# Exploring side-chain swaps in a nanobody against a BED-type domain protein

The target is a BED-type domain-containing protein from an arthropod, and the sequence used here may be just one domain of it. The binding site combines a largely nonpolar stretch of helix with neighboring loops that carry acidic side chains.

Target sequence: MGRKKKKLSKPWCWYCNREFDDEQILIQHQKAKHFKCSICHKKLFTGPGLAIHCMQVHKETIDKVPHALPHRNSIDIEIYGIEGIPEQDLIQHEKQGSYNGNSDGNPHNTDSRTDKMAINY

Starting nanobody: QVQLVETGGGLVQPGGSLRLSCTASGFTFSSSIMTWYRQAPGKQRELVAVIGARLVLTNYTDSVRGRFTISRDNTKNMVYLQMNSLKPEDTAVYYCNVFRSSSWGQGTQVTVSS

The predicted pose of the binder on its target:
């Protein structure tokens, strides 16, 4: 109900500003583009998850999310699909009205926290 | 400066349980990703569990999955590690930390022995 009123635009990637047809596609994009280990090619679920994997498995430190915009490359912030995006950036994205004739919002913002707890960091 | 105080360790028989606690200060706890590590004699420190901040996601190293549970209480600035079905291989000094900090507490010794 209230969630649908706030989703006038497509799901979008905080790291690179690309928009997607649904949140599951966005999540797969983030894993492949932003959370992929450059040494073993394992796809992690979040920036912190990638950093932890690299340190534990490869003893390598990473400081930035790969392929992210310079002001949106923090390895310390938890982003999963559209969840975790700083409110300021959500508001800014909506005000741009990037797609006044947008396709409808995607319904797949329904992942439960129980499902997310099963995701490897 | 980051300060971490681990408590709750001890000697326990195989199959037993312990609950570790971590009191944290010197940083904004409620927005920080918190971790538990352990270090067995002669081994490098290894990650055991992670708990996220805003999304409160959890993850575990494979050897403890299903036996250990990480949790947090943001009102008390505390992180916990409930350790069940303990095995001798879990014997180590356990440390909590904030994600990416190089400051370590004293840790708490967990010894699993018959």
């Amino acid at each position: 109900m209230g969630r649908k009123k706030k989703k006038l635009s497509k799901p979008w990637c905080w790291y690179c500003n690309r928009e997607f047809d649904d949140e599951q596609i966005l999540i797969q994009h983030q894993k492949a583009k932003h959370f992929k280990c450059s040494i073993c090619h394992k796809k992690l679920f979040t920036g912190p998850g990638l950093a932890i994997h690299c340190m534990q498995v490869h003893k390598e430190t990473i400081d930035k999310v790969p392929h992210a915009l310079p002001h949106r490359n923090s390895i310390d912030i938890e982003i999963y699909g559209i969840e975790g995006i700083p409110e300021q950036d959500l508001i800014q994205h909506e005000k741009q009205g990037s797609y006044n004739g947008n396709s409808d919002g995607n319904p797949h913002n329904t992942d439960s926290r129980t499902d997310k707890m099963a995701i490897n960091y | 400066q980051v300060q971490l105080v681990e408590t709750g360790g001890g000697l326990v028989q195989p199959g037993g349980s312990l609950r570790l606690s971590c009191t944290a200060s010197g940083f904004t706890f409620s927005s920080s990703i918190m971790t538990w590590y352990r270090q067995a004699p002669g081994k490098q420190r290894e990650l055991v569990a992670v708990i996220g901040a805003r999304l409160v996601l959890t993850n575990y190293t494979d050897s403890v999955r299903g036996r250990f549970t990480i949790s947090r209480d943001n009102t008390k600035n505390m992180v916990y590690l409930q350790m069940n079905s303990l095995k001798p291989e879990d014997t180590a000094v356990y440390y909590c930390n904030v994600f990416r900090s190089s400051s370590w507490g004293q840790g708490t010794q967990v010894t699993v022995s018959s």

Residues are numbered sequentially along each chain, without an antibody numbering scheme. All structures were computed, and each change in binding reflects how a structure prediction model rated that variant's interface, with nothing measured.

In the starting model, the nanobody's Ile33 (CDR1) lay against target Pro48 and Glu78, and its CDR2 made backbone hydrogen bonds to Glu78. In CDR3, Phe99 rested on the target helix and Arg100 formed a salt bridge with target Asp76. Each round applied one or two swaps to the current lead, the best design up to that point.

## Round 1: isoleucine 33 to alanine, alanine 53 to histidine

Swapping isoleucine 33 to alanine in CDR1 and alanine 53 to histidine in CDR2 was computed to be strongly unfavorable. Ile33 had touched target Pro48 and Glu78, while the Ala53 backbone had hydrogen-bonded to Glu78. The variant could not be placed reliably on the target, so neither swap could be singled out, and both were dropped.

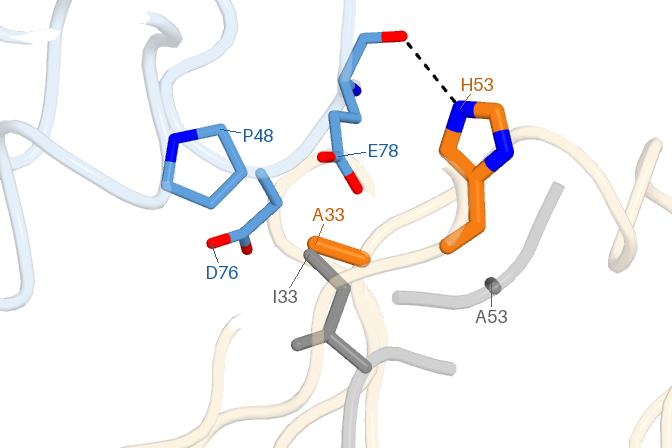
Isoleucine 33 to alanine and alanine 53 to histidine, with old side chains in gray, new ones in orange, and target Pro48, Asp76 and Glu78 in blue. Each close-up shows one of several predicted models, with close polar atoms joined by dashes; the text follows the consensus of the predictions, so the two can differ.

## Round 2: leucine 55 to methionine, leucine 57 to valine

Two CDR2 swaps, leucine 55 to methionine and leucine 57 to valine, were together expected to hurt. Leu55 had leaned on target Glu78 and Glu83, but methionine found no lasting partner. As the nanobody shifted, position 57 traded target Lys116 and Tyr121 for Phe45, and Arg100 left target Ile75. The starting design remained the current lead.

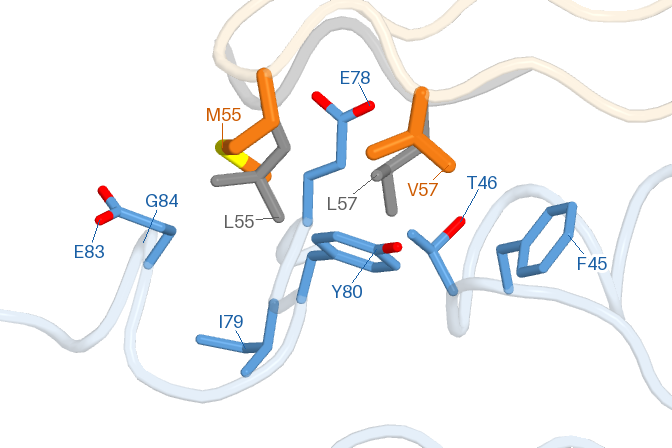
Leucine 55 to methionine and leucine 57 to valine near target Phe45, Glu78 and Glu83, with the old binder laid onto the new pose.

## Round 3: glycine 52 to leucine, valine 56 to aspartate

The predicted effect of glycine 52 to leucine with valine 56 to aspartate, both in CDR2, was negative. Leucine pressed against target Glu78, which glycine had only grazed, while position 56 made no consistent contact in either form. The pose moved, and the nanobody's Val50 and Leu57 came off target Tyr121. The added bulk may have displaced the loop, and the pair was discarded.

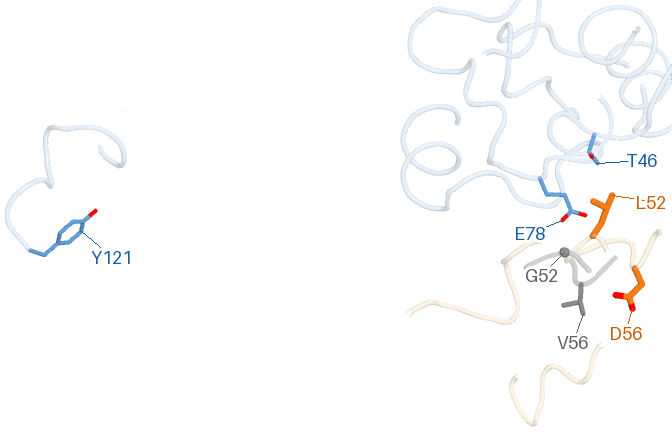
Glycine 52 to leucine and valine 56 to aspartate, with target Thr46, Glu78 and Tyr121.

## Round 4: leucine 57 to valine

On its own, leucine 57 to valine was expected to hurt badly. Leucine had reached target Lys116 and Tyr121, whereas valine, a carbon shorter, held on to nothing steadily. Lost reach is a plausible cause, though the contacts do not establish why the same swap cost less alongside Met55. Leucine stayed.

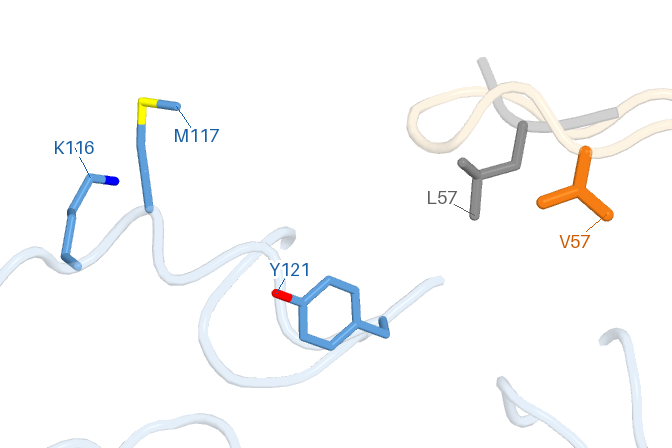
Leucine 57 to valine, with target Lys116, Met117 and Tyr121.

## Round 5: asparagine 59 to tyrosine

Asparagine 59 to tyrosine, in CDR2, was computed to be strongly favorable. Asparagine had touched Asn120 and Tyr121 at the target's C-terminus. Tyrosine kept the Tyr121 contact and also reached Ile52 and Gln56 on the target helix, while the pose adjusted to bring the nanobody's Arg54 against target Glu78 and Glu83.

A tyrosine ring can cover a nonpolar side chain such as isoleucine while offering a hydroxyl to polar neighbors, which probably suited this part of the helix. The variant became the current lead.

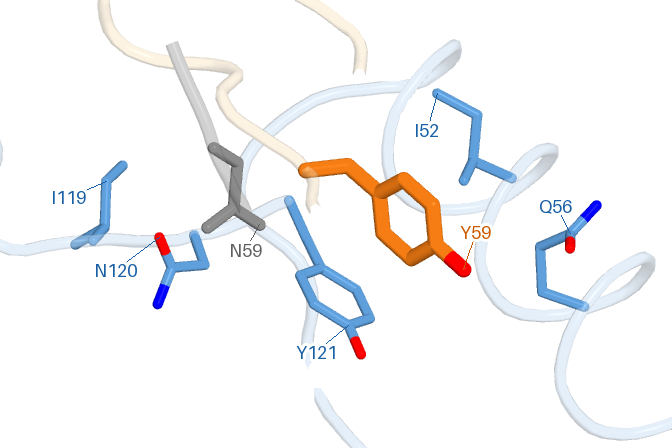
Asparagine 59 to tyrosine, with target Ile52, Gln56, Asn120 and Tyr121.

## Round 6: isoleucine 33 to valine, threonine 58 to valine

Combining isoleucine 33 to valine in CDR1 with threonine 58 to valine in CDR2 had a positive predicted effect. Val33 preserved the contacts with target Pro48 and Glu78. Thr58 had only brushed the target's C-terminus, and Val58 had no regular partner.

Elsewhere, the nanobody's Leu57 gained contact with target Pro48 and Gly49. The swaps may have let CDR2 settle onto the helix, but neither can take the credit alone. Both were carried into the current lead, joining Tyr59.

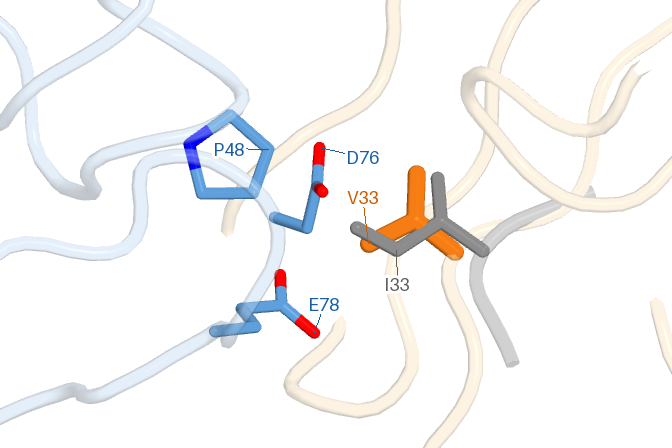
Isoleucine 33 to valine, with target Pro48, Asp76 and Glu78.

## Round 7: glycine 52 to proline

For glycine 52 to proline, the predicted effect was large and negative. Both residues merely skimmed target Glu78, but the pose changed: the side chain of the nanobody's Arg54 left Glu78, Val56 left target Tyr80, and Leu57 left target Pro48. Glycine takes little room and permits backbone angles that other residues resist, so CDR2 may depend on it for its fit. Glycine was retained.

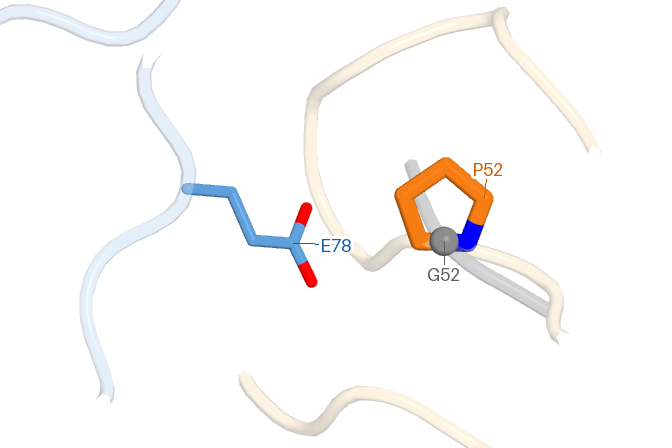
Glycine 52 to proline beside target Glu78.

## Round 8: valine 33 to isoleucine, tyrosine 59 to asparagine

Returning valine 33 to isoleucine and tyrosine 59 to asparagine was computed to be very unfavorable. Position 33 touched target Pro48 and Glu78 either way. Tyr59 had lain against target Ile52 and Gln56 and by now also hydrogen-bonded to Gln56, all of which asparagine lost. Read with round 5, this suggests position 59 as the main cause. The current lead kept Val33 and Tyr59.

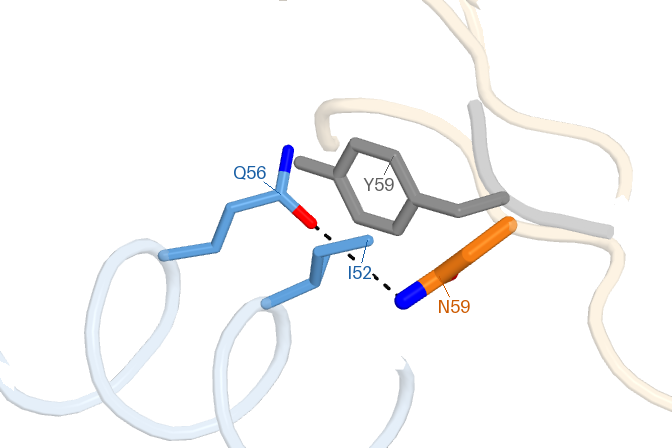
Tyrosine 59 to asparagine, with target Ile52 and Gln56.

## Round 9: glycine 52 to leucine, leucine 57 to tryptophan

Glycine 52 to leucine, paired with leucine 57 to tryptophan, was expected to hurt considerably. The new Leu52 again met target Glu78. Leu57 had spanned target Pro48, Gly49 and Ile52, but tryptophan kept only Ile52, and in the altered pose Val33 lost target Glu78. Either larger side chain could have crowded the interface, and neither was kept.

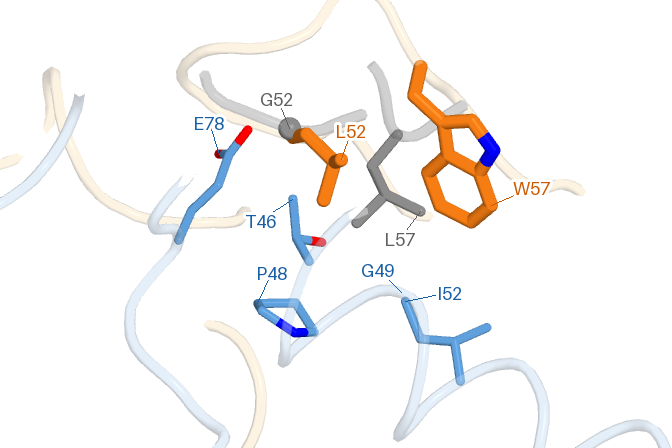
Glycine 52 to leucine and leucine 57 to tryptophan, with target Pro48, Gly49, Ile52 and Glu78.

## Round 10: arginine 54 to histidine, phenylalanine 99 to methionine

Arginine 54 to histidine in CDR2 and phenylalanine 99 to methionine in CDR3 were jointly computed to be unfavorable. Arg54 had rested on target Glu78 and Tyr80, with a backbone hydrogen bond to Glu78. Histidine touched Glu78 and Glu83 but lacked that bond. Phe99 had covered target Pro48, Ile52 and Asp76, of which methionine reached only Pro48. Either loss could have mattered, and the current lead stood.

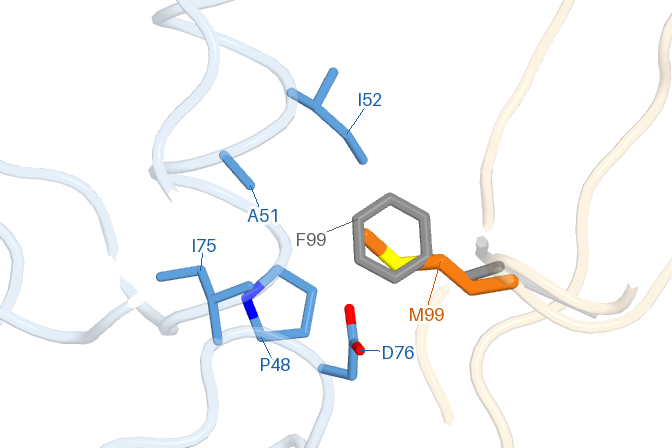
Phenylalanine 99 to methionine, with target Pro48, Ile52 and Asp76.

## Round 11: valine 50 to tyrosine

Valine 50 to tyrosine, at the start of CDR2, had a strongly negative predicted effect. Valine had sat against target Ile52, and tyrosine added Gly49. However, the nanobody moved, taking Leu57 off target Pro48 and Val56 off target Tyr80. The ring was probably too large for this spot, so that its new contact came at its neighbors' expense. Valine remained.

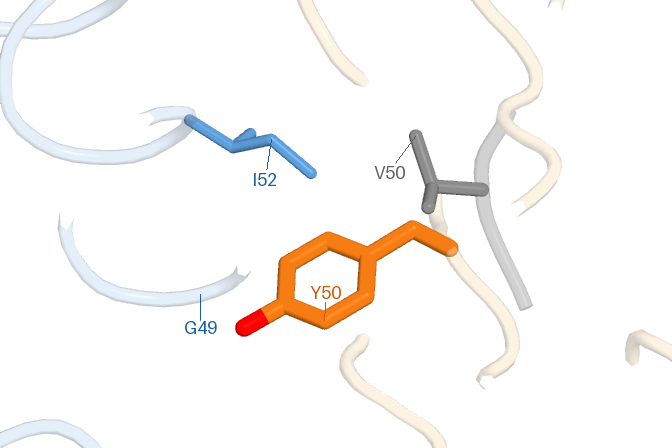
Valine 50 to tyrosine, with target Gly49 and Ile52.

## Round 12: phenylalanine 99 to alanine

Trimming phenylalanine 99 to alanine was expected to hurt greatly. Without the ring, the position lost target Pro48 and Ile52 and scarcely reached Asp76. The nanobody's Leu47, Leu57 and Arg100 also lost contacts, suggesting that the ring helped seat the wider interface. The swap was dropped.

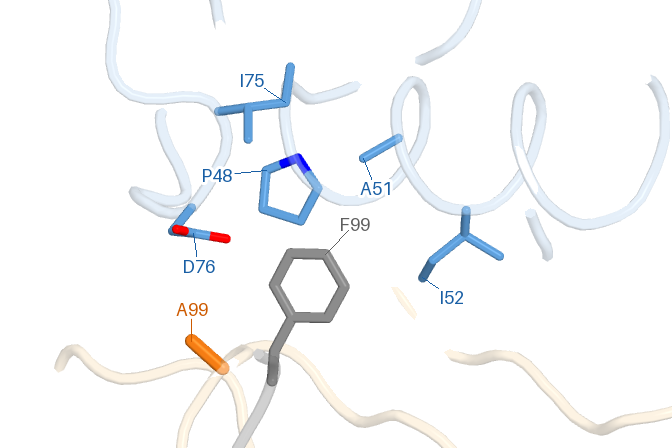
Phenylalanine 99 to alanine, with target Pro48, Ile52 and Asp76.

## Round 13: phenylalanine 99 to arginine

With phenylalanine 99 to arginine, the predicted effect was sharply negative. Arginine formed a salt bridge with target Asp76 but gave up Pro48 and Ile52, and neighboring Arg100 lost target Ile75. A charge pair apparently could not make up for uncovering the nonpolar helix surface, and Phe99 stayed.

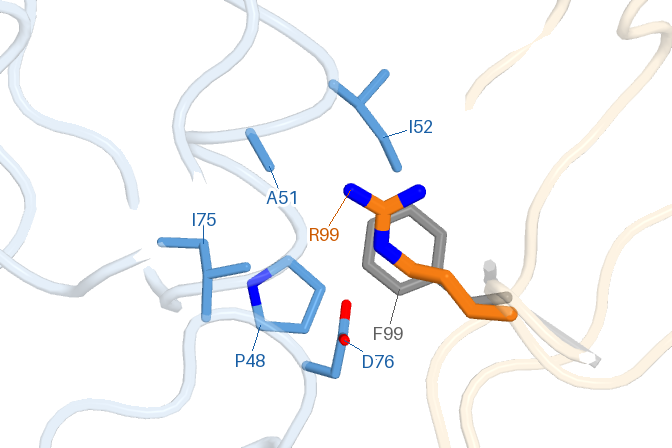
Phenylalanine 99 to arginine, with target Pro48, Ile52 and Asp76.

## Round 14: tyrosine 59 to aspartate, phenylalanine 99 to glutamate

Changing tyrosine 59 to aspartate and phenylalanine 99 to glutamate was computed to be highly unfavorable. In a shifted pose, Asp59 touched target Phe45 in place of Ile52 and Gln56. Glu99 no longer covered the helix and sat close to the like charge of target Asp76. Lost packing and repulsion may both have contributed, and the current lead was unchanged.

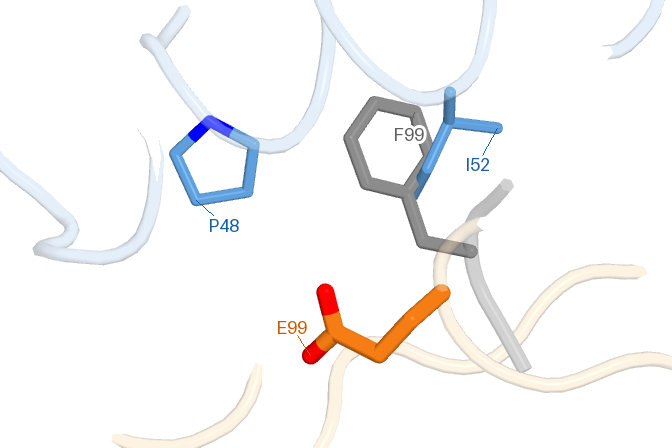
Phenylalanine 99 to glutamate near target Pro48 and Ile52, with the old binder laid onto the new pose.

## Round 15: glycine 52 to lysine, valine 56 to isoleucine

Glycine 52 to lysine with valine 56 to isoleucine was expected to hurt severely. Gly52 had been just within reach of target Glu78, and Val56 had rested on target Tyr80. No trustworthy pose emerged, so contacts cannot explain the result, although it fit the pattern of other replacements for this glycine. Both swaps were set aside.

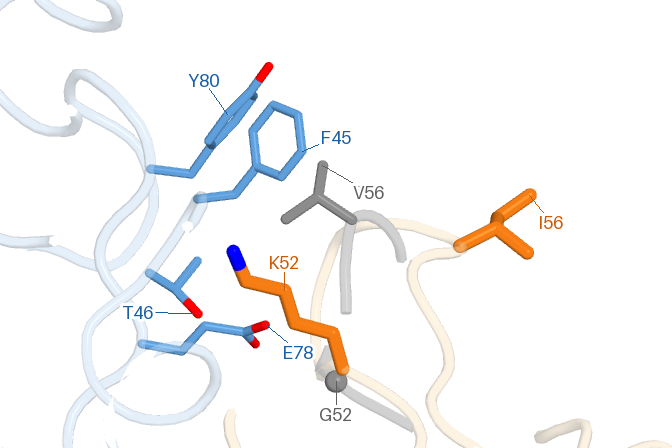
Glycine 52 to lysine and valine 56 to isoleucine near target Glu78 and Tyr80, with the variant laid onto the earlier design's pose.

## Round 16: leucine 57 to phenylalanine, phenylalanine 99 to tyrosine

Together, leucine 57 to phenylalanine and phenylalanine 99 to tyrosine had a large negative predicted effect. Phe57 kept target Pro48 and Ile52, lost Gly49, and added Glu78 and Tyr121. Tyr99 held Pro48 and Ile52 but not Asp76, and the nanobody's Tyr59 lost its hydrogen bond to target Gln56. A wider reach did not mean a better modelled fit, and the pair was not adopted.

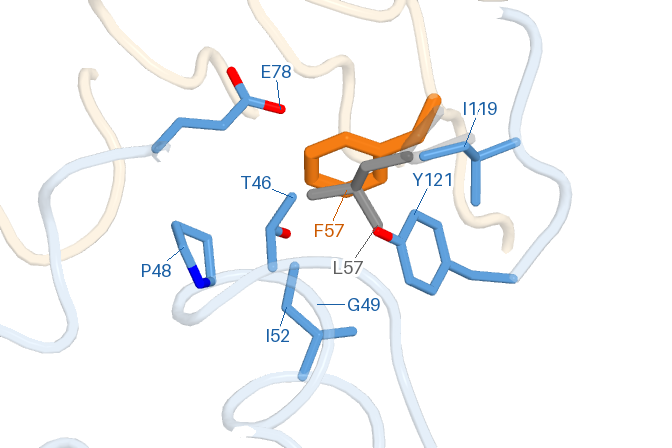
Leucine 57 to phenylalanine, with target Pro48, Gly49, Ile52, Glu78 and Tyr121.

## Round 17: phenylalanine 99 to glutamine

Phenylalanine 99 to glutamine was computed to be strongly unfavorable. Glutamine lost target Ile52 and made only glancing contact with Pro48 and Asp76, while the nanobody's Leu57 slipped off target Gly49. A flexible, polar side chain was probably a poor substitute for a flat nonpolar ring, even without a charge. The current lead held.

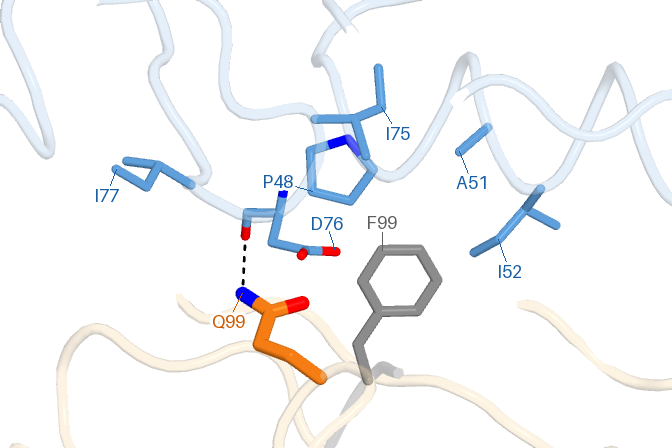
Phenylalanine 99 to glutamine, with target Pro48, Ile52 and Asp76.

## Round 18: phenylalanine 99 to tyrosine

Alone, phenylalanine 99 to tyrosine was expected to hurt. The ring still covered target Pro48 and Ile52 but lost Asp76, perhaps because the added hydroxyl was hard to accommodate. Keeping the ring may explain why this cost less than alanine, arginine or glutamine. The penalty was also smaller than in round 16, suggesting that Phe57 had added to the loss there. Phenylalanine was kept.

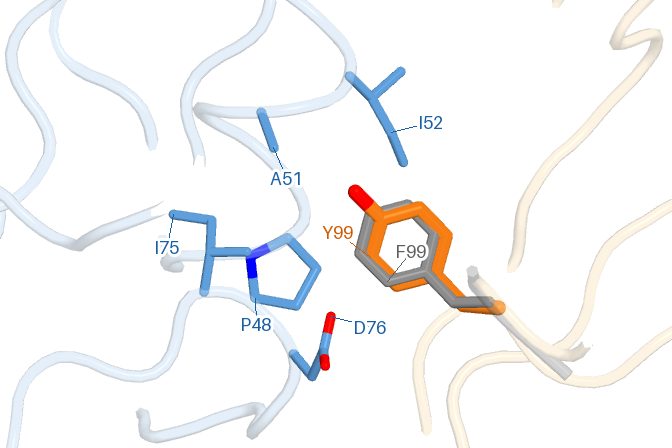
Phenylalanine 99 to tyrosine, with target Pro48, Ile52 and Asp76.

## The final design

The best design overall came from round 6 and carried isoleucine 33 to valine, threonine 58 to valine and asparagine 59 to tyrosine. Its interface was modelled with confidence, and its predicted binding was far better than that of the starting nanobody.

Final nanobody: QVQLVETGGGLVQPGGSLRLSCTASGFTFSSSVMTWYRQAPGKQRELVAVIGARLVLVYYTDSVRGRFTISRDNTKNMVYLQMNSLKPEDTAVYYCNVFRSSSWGQGTQVTVSS

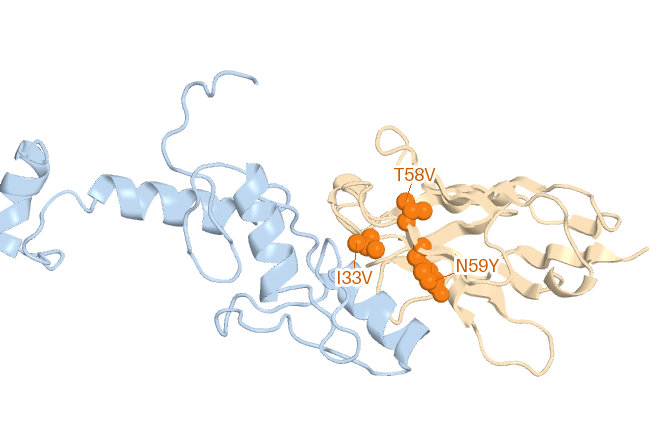
The final complex, with the target in pale blue, the nanobody in pale orange, and side chains that differ from the start as orange spheres.

## What this target wants from a binder

The predictions favor close, nonpolar coverage of the target helix at Pro48, Gly49 and Ile52. On the nanobody, that meant phenylalanine at 99, leucine at 57 and a compact valine at 50. Tyrosine at 59, the clearest single gain, extended the coverage and hydrogen-bonded to target Gln56. Valines at 33 and 58 were favored as a pair.

On the target's loops, the favored design kept backbone hydrogen bonds from Ala53 and Arg54 to Glu78, packing of Arg54 and Val56 on Tyr80, and a salt bridge from Arg100 to Asp76. The individual worth of these contacts was not isolated.

The predictions argue against replacing the nanobody's Gly52, shortening Leu57, or putting a small, polar or charged side chain at 99. They also disfavor a large ring at 50 and probably at 57, where new contacts came with the loss of existing ones.